# Designing a minibinder for a Desulfovibrionales 4Fe-4S dicluster domain-containing protein

Target sequence: MAMQNFSIIVRPELCVGCRQCMIRCAEAHSGQKELSASIRETPLAKPRVYVVEAPGNKPFPSKCRHCEPAPCQSVCIPGAIRSDIYPGLKVVDPDLCIGCTMCAMACPYYAIRFFQDWKSPEKFKTAIKCDGCYERLELGLIPACAQACKTGAITWGDENLIWETATSNMDLGLYEPGK

Starting binder: NKKIRRIRRIIRILIRDFRYFFLYLIRYYIQSGGGDEEEEIKRVKRRKKRIIRNMIRAMRRIIRILLQQ

Structure prediction before any mutation:
């Protein structure tokens, strides 16, 4: 079996709270895809990662983990959360989303929010979550949040390769959710 | 010297992007705050000290990490 799943790995212990991931994510999902022009759009493109405060006032990049199996996909009655767009990614099709919020209730990481997006300014609020930046991946780029992160708190790559890299470091600092 | 030039470049980018992040927050709150532009601007201004302090703290940490490389 040669199928590989790329993933965005969050190591919250490395996060310093600079929020560059948020603004660059919003830029990458904007119509203009240029920082100064994108912030003038109406409506604004929304980030799909939010730096929140974890216990102890520590910054934490809260985002979708592209789960397998994906609780959000399992509860999405219209089938709007697709896994066929890019290997390893769960992507919302806004044309199929009915705005029911079931996916947000099912997500253990609270990574799904509901907004009007610049692509659908006249439409009701639909699910907005990380799409893995698959359009950037198709151009040979890495996800905007990973490129923006200066500390390694957000990284991108083959799930197996990331594991192998982590185990080769002296600090294996693997983050386990819920601990 | 290459290390210092890299750090200087990263800091310059962070300062520029911090300015745009502040502008983004103002517009974000205006769009989510029911249309009272002046009140949302006041809200962002009241939070200004905390936002700036947090950004400076993050920049100092980034600089320390880059100097250790």
């Amino acid at each position: 079996m040669a199928m590989q799943n790329f993933s965005i790995i969050v190591r919250p212990e490395l996060c310093v709270g600079c929020r560059q991931c948020m603004i660059r994510c919003a830029e990458a999902h904007s119509g203009q895809k240029e920082l100064s022009a994108s912030i003038r759009e109406t409506p604004l493109a929304k980030p799909r990662v939010y730096v929140v405060e974890a216990p102890g006032n520590k910054p934490f990049p809260s985002k979708c983990r592209h789960c397998e199996p994906a609780p959000c996909q399992s509860v999405c009655i219209p089938g709007a959360i697709r896994s066929d767009i890019y290997p390893g990614l769960k992507v919302v099709d806004p044309d199929l989303c009915i705005g029911c919020t079931m996916c947000a209730m099912a997500c253990p990481y609270y990574a799904i929010r509901f907004f009007q997006d610049w692509k659908s300014p006249e439409k009701f609020k639909t699910a907005i979550k990380c799409d893995g930046c698959y359009e950037r991946l198709e151009l040979g780029l890495i996800p905007a949040c990973a490129q923006a992160c200066k500390t390694g708190a957000i990284t991108w790559g083959d799930e197996n390769l990331i594991w192998e890299t982590a185990t080769s470091n002296m600090d294996l600092g693997l983050y386990e959710p819920g601990k | 010297n290459k290390k210092i030039r890299r750090i200087r470049r990263i800091i310059r980018i962070l300062i520029r992007d911090f300015r745009y992040f502040f502008l983004y927050l103002i517009r974000y709150y205006i769009q989510s705050g029911g249309g009272d532009e002046e009140e949302e601007i006041k809200r962002v201004k009241r939070r200004k000290k905390r936002i700036i302090r947090n950004m400076i703290r993050a920049m100092r940490r980034i600089i320390r990490i880059l100097l250790q490389q």

All structures and binding effects described here are computed, and none has been measured.

## Round 1

D17→E/F21→L/K49→R/A58→G ranks worse than the starting binder, which remains the parent. In that parent, D17 forms a salt bridge with target R24, F21 rests on target R19 and I23, and A58 lies against target V16 and C18. K49 makes no stable contact. The variant has no reliable pose, so the loss cannot be traced to one edit.

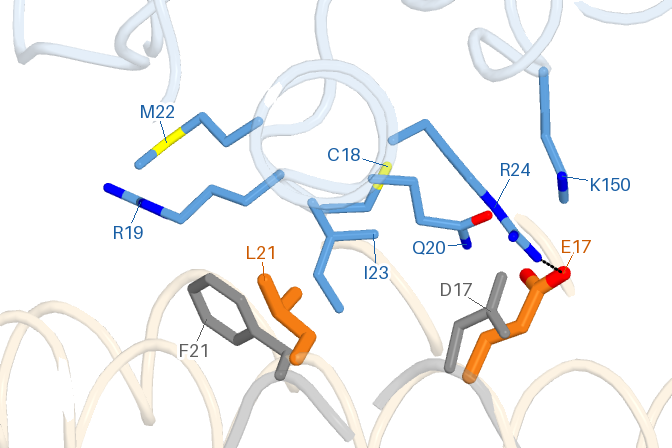
F21→L and D17→E near target R19, I23 and R24, with old side chains in gray, new ones in orange and target residues in blue. The close-ups each come from a single predicted structure, whose polar contacts are dashed; the description keeps to bonds found in a majority of the models.

## Round 2

K48→I brings a predicted gain and is carried forward. Neither side chain at this second-helix position holds a contact with the target. Elsewhere, binder I51 picks up target R19 and binder A58 picks up target G17, so removing the charge may help indirectly, through how the helix sits.

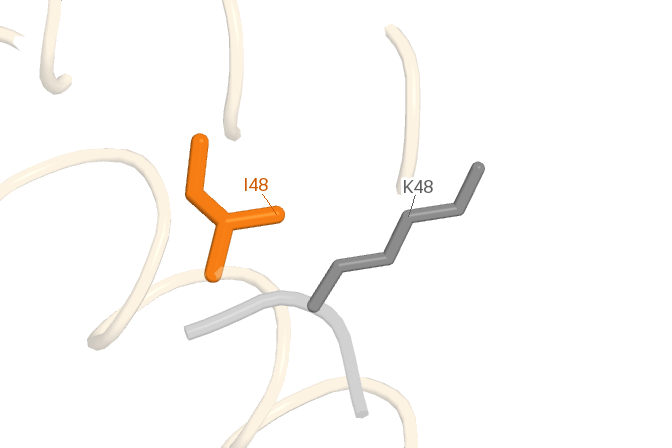
K48→I, with the old binder overlaid on the new pose and no target residue close enough to draw.

## Round 3

Y24→D/R50→Q/N54→Y/I65→V is predicted to bind far worse and is dropped. The parent's Y24 nestles among target I23, A26, I39 and L44 and hydrogen-bonds to the target's A45 backbone. Binder R50 and N54 both engage target E53, while I65 has no steady partner. No dependable pose emerges, but a short, charged aspartate in a nonpolar pocket is a plausible cause.

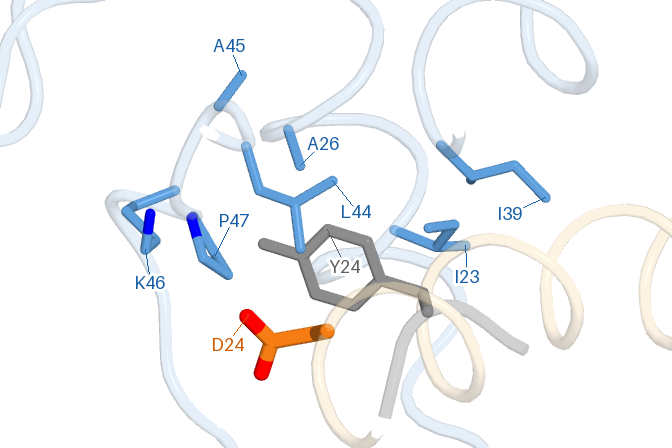
Y24→D overlaid on the parent's pose, among target I23, A26, I39, L44 and A45.

## Round 4

S32→Q/K49→R/A58→G/I62→L ranks better and becomes the parent. Binder G58 only grazes target V16, G17 and C18, where alanine packed, and L62 keeps target K150 while giving up V16 and C18. Binder Q32 brushes target F115, and position 49 stays free. Binder D17 gains target I23 and N54 packs against target E53, but other contacts disappear, leaving the gain without a clear source.

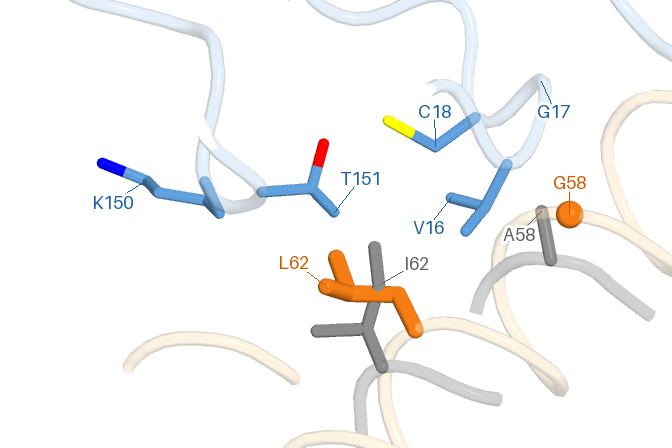
I62→L and A58→G beside target V16, G17, C18, K150 and T151.

## Round 5

L62→E produces a large predicted loss and is discarded. The parent's leucine leans on target K150. Glutamate might seem a good partner for that lysine, yet the variant finds no reliable pose. The site probably needs nonpolar packing more than an opposite charge.

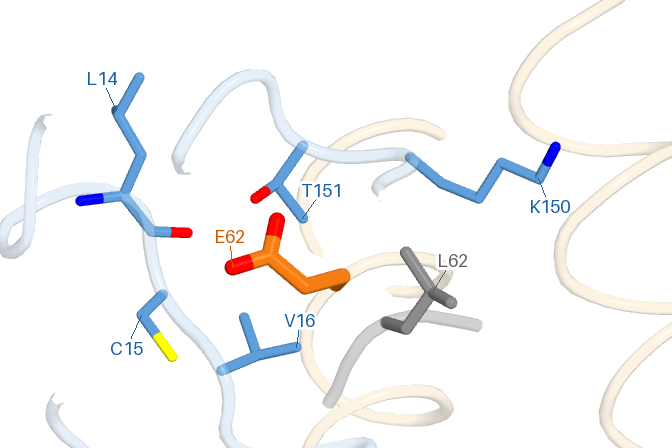
L62→E overlaid on the parent's pose, near target L14, V16, K150 and T151.

## Round 6

L14→N/Y28→R/N54→H/R57→A ranks far worse, so the parent stays. Binder R28 keeps the tyrosine's contacts with target Y50 but loses K46 and F115. Binder A57 gives up a salt bridge to target E53, and Y24 slips off target A26 and I39. New hydrogen bonds, from binder N14 to target Q20 and binder H54 to target E53, apparently do not compensate.

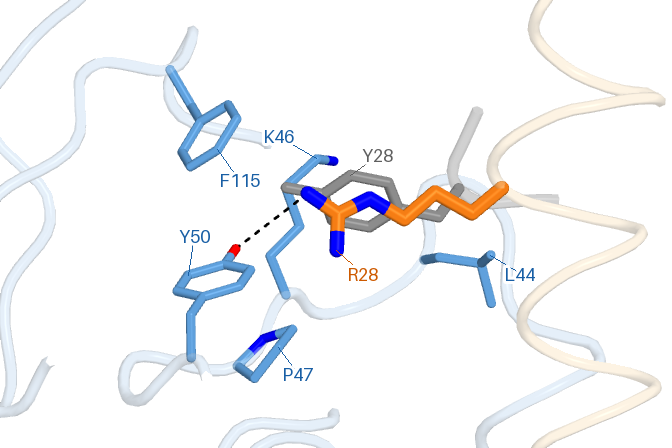
Y28→R near target K46, Y50 and F115.

## Round 7

Y20→L/Y24→N/I51→L is expected to hurt badly and is not kept. In the parent, Y20 covers target L35, S36 and I39, Y24 fills the neighboring pocket, and I51 just reaches target R19. The variant's placement is uncertain. Removing both rings probably strips away much of the first helix's nonpolar contact.

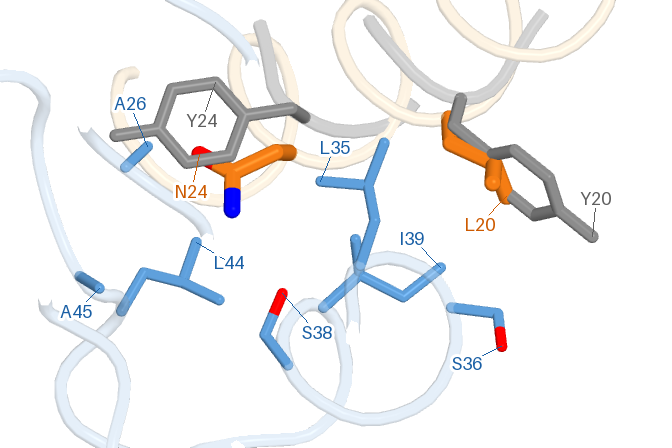
Y24→N and Y20→L near target A26, L35, I39, L44 and A45.

## Round 8

F21→L/E40→V is predicted to bind better and is adopted. Binder L21 packs against target R19 and I23, where phenylalanine met M22 and I23. Position 40 contacts the target in neither form. The pose shifts: binder I10, I13 and L14 gain target T151, K150 and C18, respectively, and binder R16 leaves the like-charged target R24, while some contacts with target Q20 and I23 go. The new seating may explain the gain, but neither edit can claim it alone.

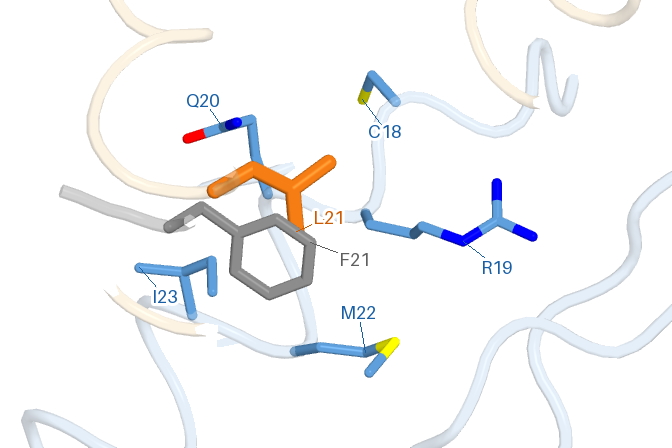
F21→L beside target R19, M22 and I23.

## Round 9

L21→F/Y24→W gives a predicted loss and is set aside. Binder F21 adds target M22. W24 keeps the hydrogen bond to target A45 and the contact with L44, but trades I23 and A26 for I39, K46 and P47. Binder I10 and I13 lose target T151 and K150, suggesting that the added bulk unseats the start of the helix.

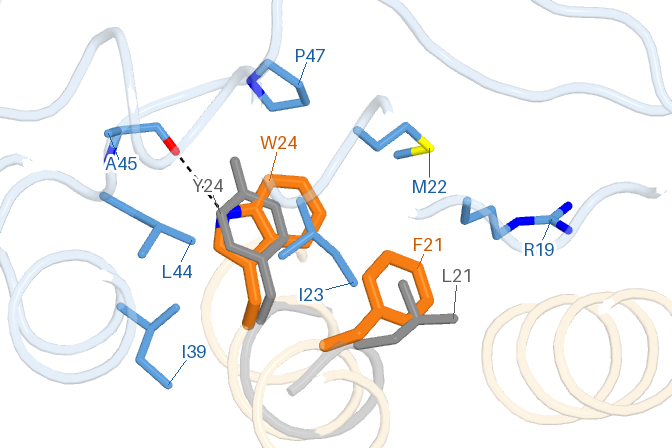
Y24→W and L21→F near target R19, I23, I39, L44, A45 and P47.

## Round 10

M55→W ranks worse, leaving the parent unchanged. Methionine lies over target G17 and C18, whereas tryptophan meets V16 and C18. Binder R61 loses its hydrogen bond to the target's C15 backbone, and I10 and I13 again leave target T151 and K150, despite new contacts with target L174 and E176. A flexible side chain seems to fit this loop better than a broad, rigid ring.

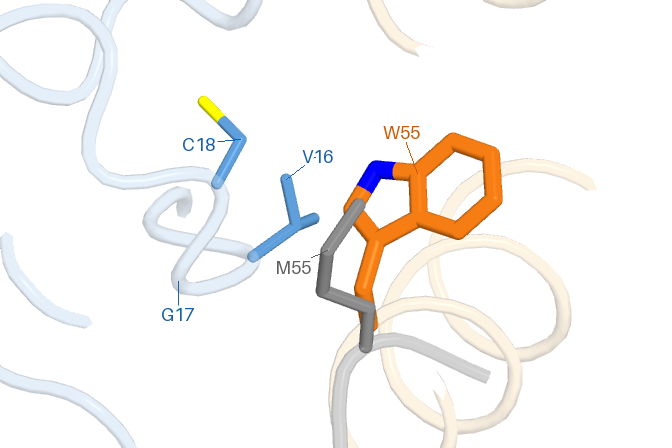
M55→W against target V16, G17 and C18.

## Round 11

R19→K/D36→N/L66→I is expected to help and forms the new parent. None of these binder positions has a lasting target contact before or after, so the contacts do not explain the gain.

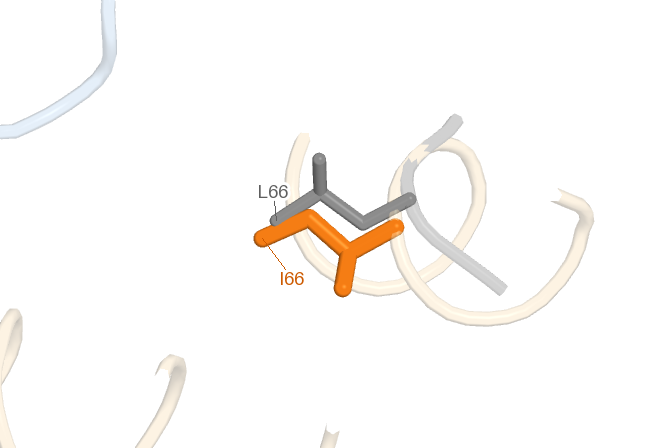
L66→I, with no target residue near enough to draw.

## Round 12

L14→F/L21→Q/Q32→E/I65→L brings a large predicted loss and is rejected. Binder F14 still meets target C18, Q21 keeps leucine's partners and adds a hydrogen bond to the C18 backbone, and E32 gains a salt bridge with target K46. However, L65 abandons target E13 and L14 and only skims M170. Binder R16 also returns toward target R24, and binder D17 swaps its backbone bond to target Q20 for a salt bridge with R24. The added polar contacts may not repay the lost packing and the repulsion.

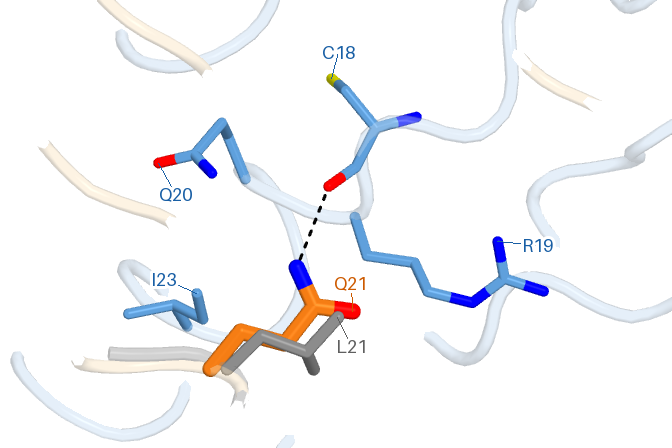
L21→Q near target C18, R19, Q20 and I23.

## Round 13

L21→F/Y24→G ranks far worse and is dropped. Binder F21 adds target C18, but G24 loses all of the tyrosine's contacts, with target I23, A26, L44 and A45. Nearby, binder Y28 moves off target K46 toward M22 and P47, and binder R27 loses its bond to the target's R40 backbone. The emptied pocket is the likely problem.

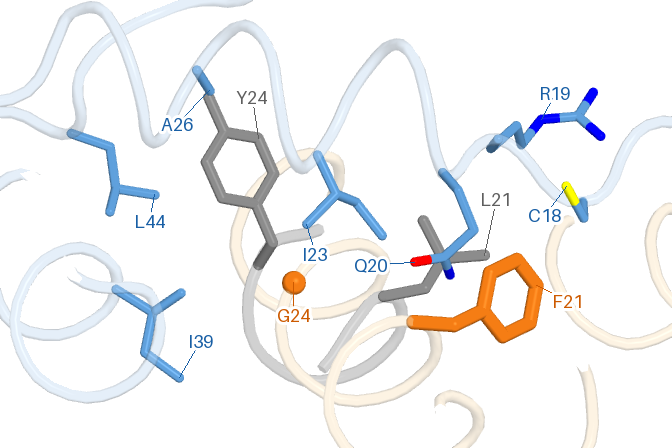
Y24→G and L21→F near target R19, I23, A26 and L44.

## Round 14

L21→F alone leaves predicted binding about unchanged, and the parent keeps leucine. Both side chains pack on target R19 and I23, and binder R47 moves away from the like-charged R19. This tolerance points to Y24→G as the cause of the loss in round 13 and, on an earlier parent, to Y24→W in round 9. It also cautions against crediting leucine for round 8.

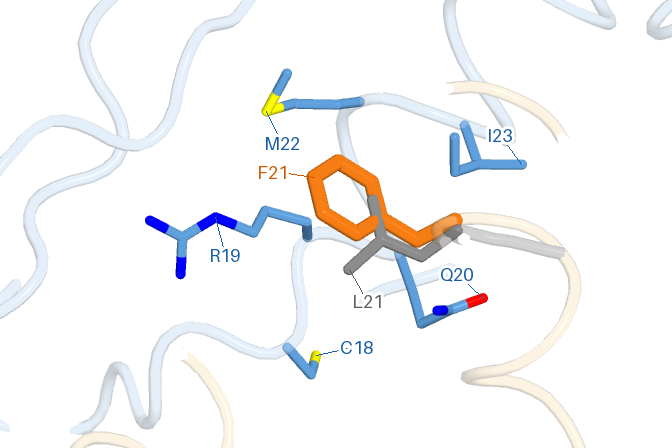
L21→F beside target R19 and I23.

## Round 15

L21→R/I51→Y/G58→L/I65→Y is predicted to bind much worse and goes no further. The parent's L21 and I51 both touch target R19, G58 skims target V16, and I65 rests on target E13 and L14. The variant yields no trustworthy pose. Repulsion from target R19 and crowding by the larger side chains are both possible.

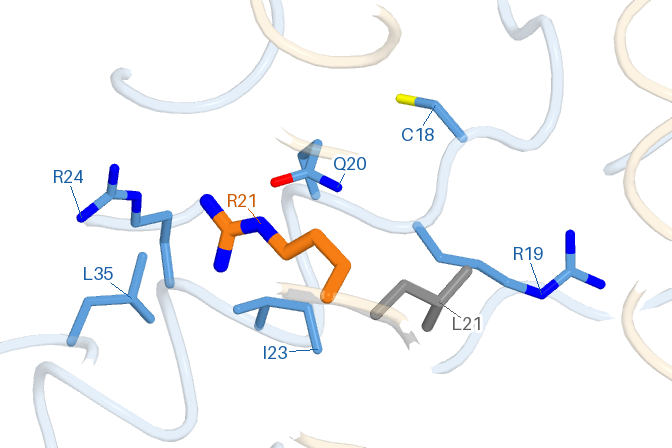
L21→R overlaid on the parent's pose, near target R19, I23 and R24.

## Round 16

L62→I ranks worse, so leucine stays. In this parent it spans target L14, V16 and T151, while isoleucine retains only L14. Binder I65 also loses target E13 and L14, and binder M55 loses target G17. Since the two side chains are equal in size, the cost probably comes from isoleucine branching closer to the backbone.

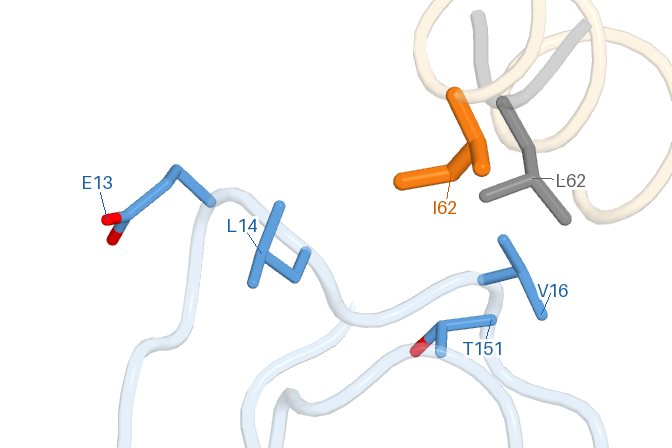
L62→I near target L14, V16 and T151.

## Round 17

R6→E/Y28→Q/R50→F/I51→S is expected to hurt considerably and is not adopted. Binder Q28 loses target K46 and only brushes L44, where tyrosine packed on both. F50 replaces a salt bridge to target E53 with packing, S51 retains little contact with target R19, and E6 loses a faint touch on target T151. Several contacts weaken together, so none can be singled out.

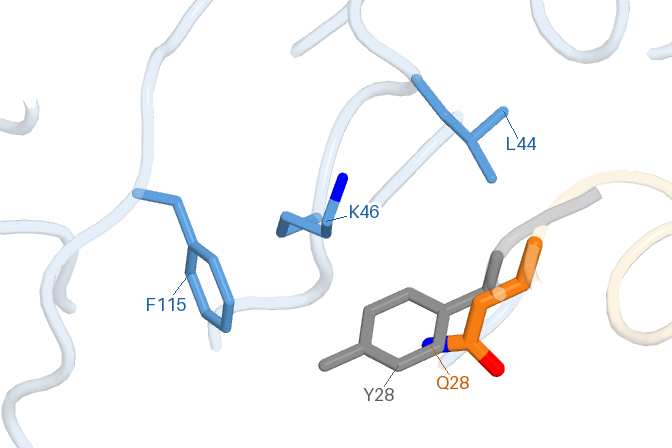
Y28→Q near target L44, K46 and F115.

## The final design

The best design comes from round 11 and carries the edits of rounds 2, 4, 8 and 11. It ranks far better than the start, and its interface is predicted with confidence.

Final binder: NKKIRRIRRIIRILIRDFKYLFLYLIRYYIQQGGGNEEEVIKRVKRRIRRIIRNMIRGMRRLIRIILQQ

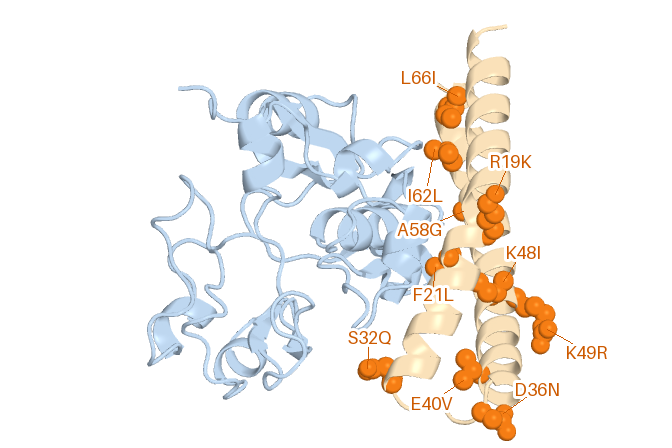
The final complex, with the target in pale blue, the binder in pale orange and side chains that differ from the start as orange spheres.

## What this target wants

On the binder's first helix, the predictions favor tyrosine at 24, packed against target I23, A26 and L44 and hydrogen-bonded to the A45 backbone. Every variant replacing it ranks worse, though each carries other edits. Binder Y20 and L23 cover target I39, and Y28 lies on target L44 and K46. Position 21 accepts leucine or phenylalanine. Binder R27 and Q31, never edited, hydrogen-bond to the target backbone between I39 and L44, while binder I10, I13 and L14 pack on target T151, K150 and C18.

On the second helix, the clearest preferences are leucine at 62, against target L14, V16 and T151, and methionine over tryptophan at 55, on target G17 and C18. Binder I51, M59 and I65 extend this nonpolar face, R50 and N54 pair with target E53, and R61 bonds to the target's C15 backbone. Glycine at 58 is tolerated.

The predictions disfavor glutamate or isoleucine at binder position 62, extra bulk at 55 and, less certainly, replacing the rings at 20 and 28. Added hydrogen bonds or salt bridges do not rescue the variants that give up packing. Every predicted gain includes an edit away from the interface, so those positions also merit exploration.